Designing a nanobody against ErpA

The target is the iron-sulfur cluster insertion protein ErpA from Acetoanaerobium, possibly a single domain of it: MSITVDKKASDELKSILSEKNINTDTLRIFLSGMGSSGPMFNLAQDEAKDSDLKVEFEGLNFVVDKTLVSQYDGFEVLYVEQGDMGGVYVQALNVGESSGCSSCSGCS

The starting nanobody, numbered sequentially like the target: QVQLVESGGGLVQAGGSLRLSCAASGFTVSNYNVAWYRQAPGKEREWVAAIRAILDSTKYADSVKGRFTISRDNAKNTVYLQMNSLKPEDTAVYYCYVDVGGDYWGQGTQVTVSA

Structure prediction before any mutation:
């Protein structure tokens, strides 16, 4: 419900972490920016915090601030085939609207 | 407004090196997948390398692996392509590309590698 992880995305993330010699098994989902099509999310090496929701999937821990979960109703970590630029994507469950606002309270 | 401006192309001898720059405006390069493509005369445009938003992961075409390195400088909002061990077959116009709610291409920068 809160964080859904696709197996192919998890496998790709493990490959990326190994290639970059990153020793963590914990990845933070965070708001990296606001695009013309809505909020954008990324992954970063980080440590779990008391304010986080944490989900384990196949040896990786995905953490995200509980406030973001409330605002976006959860997240998906997906693998998307997109030709030469395909790979892992992170998207929120509640961003199907193209309003340019991440939430009513966030527009101010 | 989204813009990509390539620079750094030129004439170089085989075995030489060049670094291409793609200066971006209207979006933050670290939030998007940015790629380099190239087009040689009489050929279709081909993908060369990409740097992806997720964990700054990189991918390369087999023809350039080990010779080219894509990187990103977030402070300058610029993507680079370091091209080493250049060969005559690398001669092409090199384009920077991003999908930011639509396809955006730079004007291209000519790279010519002489034998």

All structures and binding outcomes here are computed predictions, and none comes from an experiment.

Problem 1. The starting nanobody is the first working design, against which mutants are compared. What does S30G/L55M/K59E do to it?

Solution. Predicted binding is much weaker, and the mutant has no reliable placement on the target. In CDR2, L55 lay against the target's I16 and L43, with a backbone hydrogen bond to K20. The binder's S30 only grazed target N42, as did K59 the loop around target D84. A more flexible methionine or a negative charge near D84 could be costly, but the changes cannot be separated.

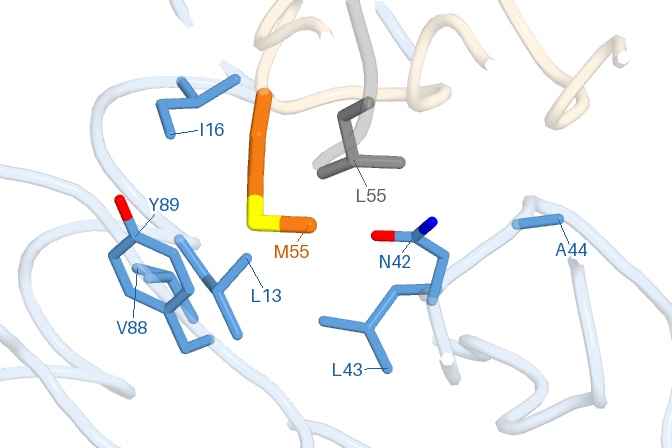
L55M is shown near target I16 and L43, with the old side chain gray, the new one orange and target residues blue. Throughout, dashed lines are the polar contacts of just the one model drawn; the discussion ignores those that don't recur across predictions.

Problem 2. How does N31Y/A35H/A50H fare?

Solution. It too is predicted to bind far more weakly, with an uncertain pose. N31 in CDR1 hydrogen-bonded to the target's S32 and rested on M40, while A35 and, faintly, A50 touched target M85. All three replacements are larger, so crowding is a plausible cause.

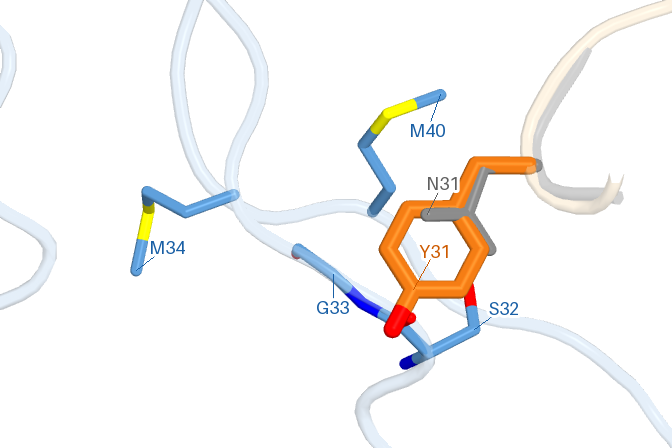
N31Y, laid onto the earlier design's pose, is shown with target S32 and M40.

Problem 3. What follows from S30E/L55I?

Solution. Predicted binding weakens sharply, and no dependable pose emerges. Isoleucine is as hydrophobic as leucine but branches nearer the backbone, which may fit poorly between the target's I16 and L43. The new charge at binder position 30 could equally be responsible.

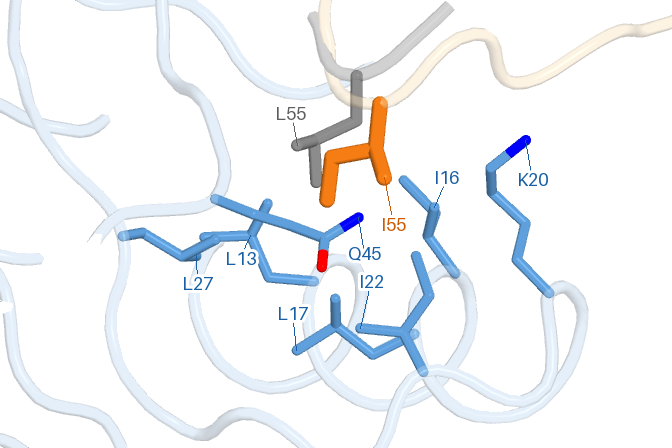
L55I is shown near target L13, I16, L17 and K20.

Problem 4. What is the effect of N31Q/Y97P?

Solution. The mutant's predicted binding is weaker. Q31 hydrogen-bonds to the backbone of target S32 but gives up the snug contact N31 made with S32 and M40. In CDR3, P97 loses the tyrosine's contact with target M85, and proline may also disturb the binder's own strand. Either change could account for the loss.

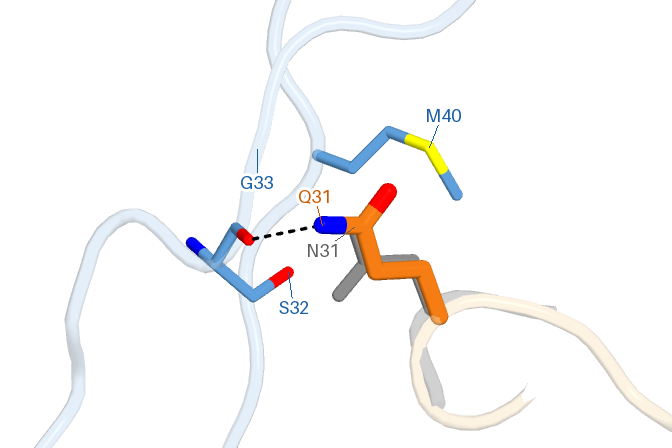
N31Q is shown with target S32, G33 and M40.

Problem 5. How does L55P/D56K/G101N compare?

Solution. Much weaker binding is predicted, without a trustworthy pose. Proline constrains CDR2 and removes the leucine that met target I16 and L43. D56K puts a positive charge near the target's K20, which the aspartate only brushed. Both are suspects, whereas the binder's G101 had no lasting contact to lose.

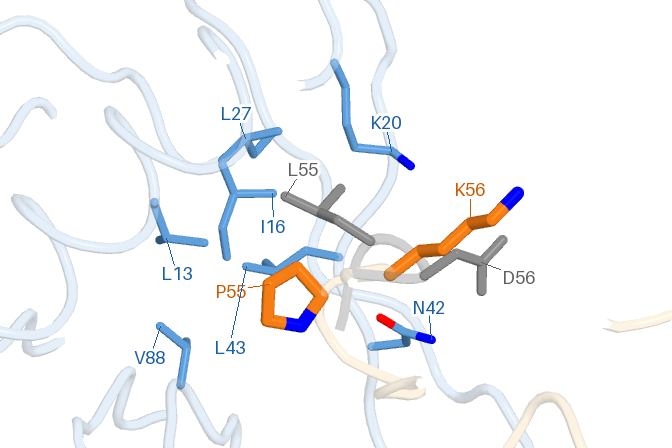
L55P/D56K, laid onto the earlier design's pose, is shown with target I16, K20 and L43.

Problem 6. What happens with R52S/D99W?

Solution. Predicted binding becomes far weaker and the pose is in doubt. R52 in CDR2 formed a salt bridge with E12 on the target's helix and a hydrogen bond to the backbone of G86. Serine is probably too short for either. Meanwhile, a bulky tryptophan replaces the binder's D99 at the edge of target Q82, so the cause is unresolved.

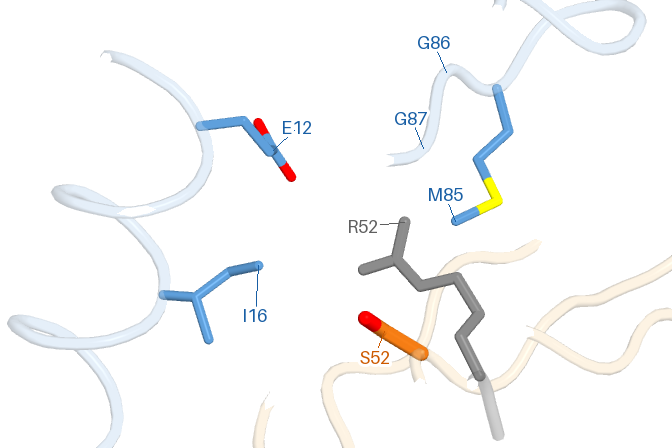
R52S is shown with target E12, M85 and G86.

Problem 7. What does I54V do by itself?

Solution. Predicted binding is about the same. The smaller CDR2 side chain still sits on the target's hydrophobic L43 and V88 but no longer on N42. The hydrogen bond from binder N33 to target Y89 also goes. The change is not kept.

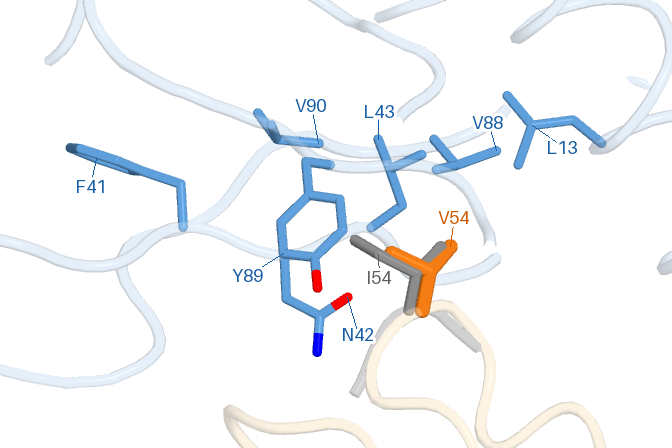
I54V is shown with target N42, L43 and V88.

Problem 8. What about N33W alone?

Solution. The prediction is for much weaker binding, with no settled pose. N33 in CDR1 hydrogen-bonded to target Y89 and the backbone of M85. Tryptophan probably cannot reproduce those bonds, and its large ring may not fit in these surroundings.

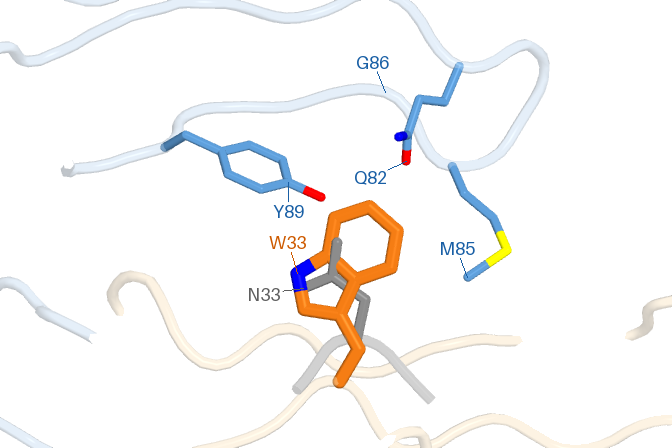
N33W is shown with target Q82, M85, G86 and Y89.

Problem 9. How does Y97D/G101D perform?

Solution. There is little change in predicted binding. D97 loses the contact with target M85, while D101, also in CDR3, gains a hydrogen bond to S36 in a target loop. The two may offset each other, or neither may matter much. The starting nanobody remains the working design.

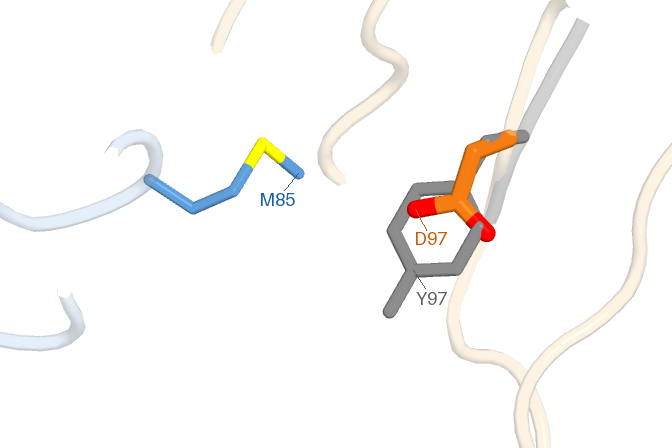
Y97D is shown with target M85.

Problem 10. What comes of R52Y?

Solution. Predicted binding is stronger, and this mutant becomes the working design. Tyrosine gives up the salt bridge to target E12, keeps the hydrogen bond to the G86 backbone, and lies against M85, G86 and G87. Glycines leave the backbone exposed, which likely suits a flat ring. The binder's K59 now pairs with E12, and its D56 gains a backbone hydrogen bond with target K20.

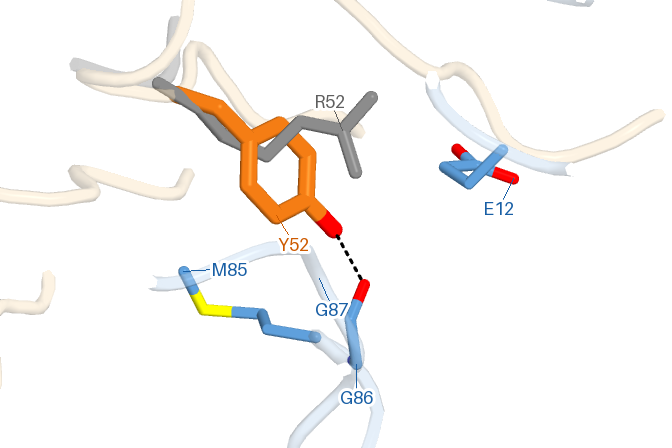
R52Y is shown with target E12, M85, G86 and G87.

Problem 11. What does D99K do?

Solution. Predicted binding stays roughly level, and the change is set aside. In the working design, D99 hydrogen-bonds to target Q82, which lysine only skims. The binder's Y97 also loses its contact with target M85. Neither contact appears essential here.

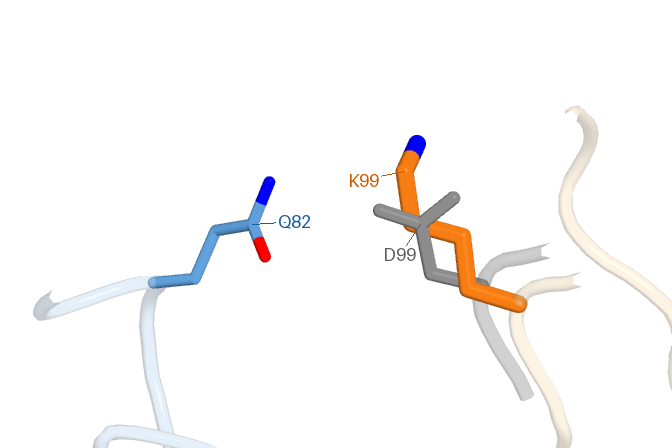
D99K is shown with target Q82.

Problem 12. How does A53S/S57N/V100A turn out?

Solution. Stronger binding is predicted, and all three changes are carried forward. In CDR2, S53 keeps the backbone hydrogen bond to target N42, and N57 rests on target I16 as serine did. Binder position 100 makes no lasting contact before or after. The contacts do not explain the gain.

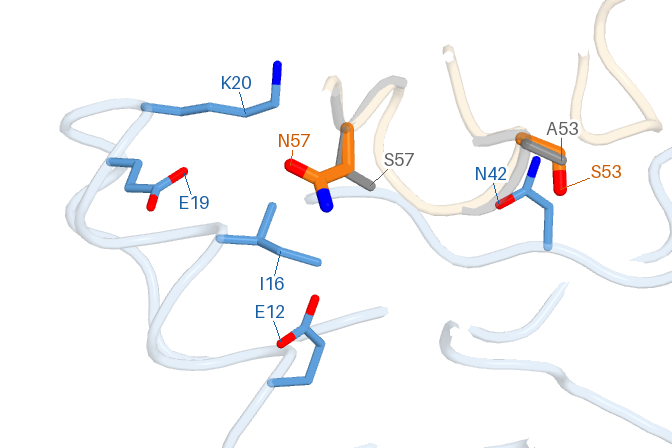
A53S/S57N is shown with target E12, I16 and N42.

Problem 13. What is the result of N33W/L55F/D99K?

Solution. This mutant is far weaker in predicted binding and lacks a credible pose. It replaces the side chains that met target Y89, I16 and L43, and Q82. D99K was tolerated alone, so suspicion falls on the new rings. Phenylalanine may be too broad for the leucine's place beside the target helix, but its effect is not isolated.

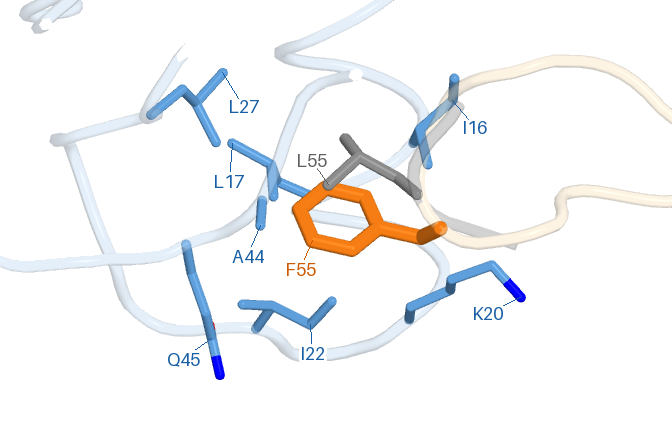
L55F is shown near target I16, L17 and K20.

Problem 14. What happens with N33W/S53N?

Solution. Predicted binding grows stronger, and both changes join the working design. W33 trades the hydrogen bond to target Y89 for broad contact with V80, M85, G86 and G87. N53 keeps the backbone bond to target N42, while the binder's Y37 and A50 settle against target D84 and M85, respectively.

Tryptophan plausibly suits this largely nonpolar surface, yet it weakened predicted binding in Problems 8 and 13. Its fit may depend on neighbors such as the binder's Y52 and N53 and on retaining L55. Neither change can take sole credit.

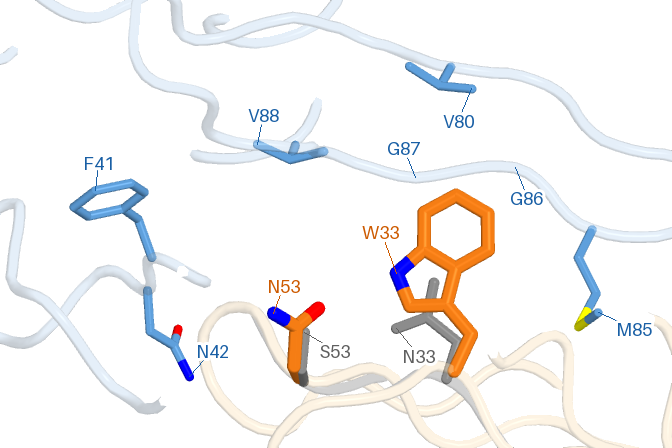
N33W/S53N is shown with target N42, V80, M85, G86 and G87.

Problem 15. What does I54V do in the present working design?

Solution. It gives stronger predicted binding and is kept. As before, valine holds target L43 and V88 and lets go of N42. This time the binder's N53 moves against N42, and its N31 adds a hydrogen bond to the backbone of target S32. The smaller side chain may make room for N53, which was absent when the same change proved neutral.

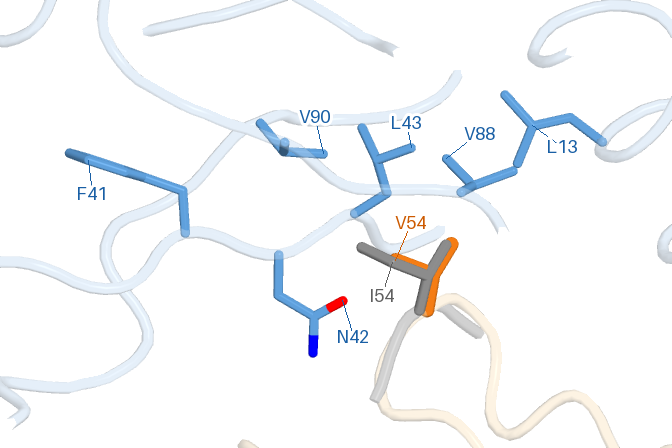
I54V is shown with target F41, N42, L43 and V88.

Problem 16. What is the effect of D99E?

Solution. Predicted binding is much weaker, so D99 stays. Glutamate keeps the charge but is longer, and the hydrogen bond to target Q82 fades to a glancing touch. The binder's Y37 also loses its contact with target D84. Lysine gave up the same bond at little cost in an earlier design, so that bond alone does not explain so large a drop.

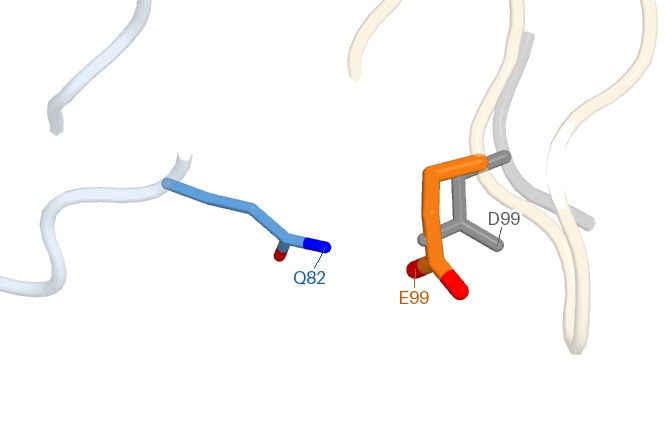
D99E is shown with target Q82.

The best design overall comes from Problem 15 and carries N33W/R52Y/A53N/I54V/S57N/V100A. It has a confidently modelled interface and much stronger predicted binding than the start.

Its sequence is: QVQLVESGGGLVQAGGSLRLSCAASGFTVSNYWVAWYRQAPGKEREWVAAIYNVLDNTKYADSVKGRFTISRDNAKNTVYLQMNSLKPEDTAVYYCYVDAGGDYWGQGTQVTVSA

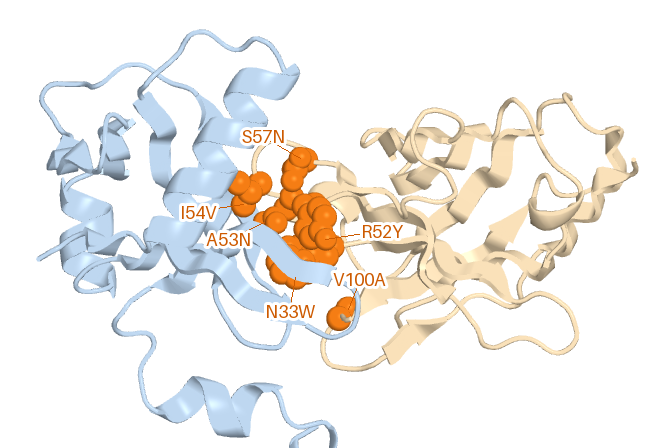
The whole final complex shows the target in pale blue, the binder in pale orange and the side chains that differ from the start as orange spheres.

The predictions favor a binder that surrounds the target's M85 and covers the glycines after it. Aromatic W33 and Y52 do this, supported by small A35 and A50 and by W47 and Y97, although W33 is favored only in the right setting. CDR2 supplies the other hydrophobic anchor, with compact V54 on target L43 and V88, and L55 on I16 and L17.

Around these, the predictions favor polar side chains. The binder's N31 meets target S32 and, with Y32, covers M40. N53 meets target N42, N57 and positively charged K59 engage target E12, Y37 reaches target D84, and D99 bonds to target Q82.

Glutamate at binder position 99 is disfavored. Replacing L55 or N31, enlarging A35 and A50, and shrinking position 52 also call for caution, since every such mutant has weaker predicted binding, though each carries other changes too.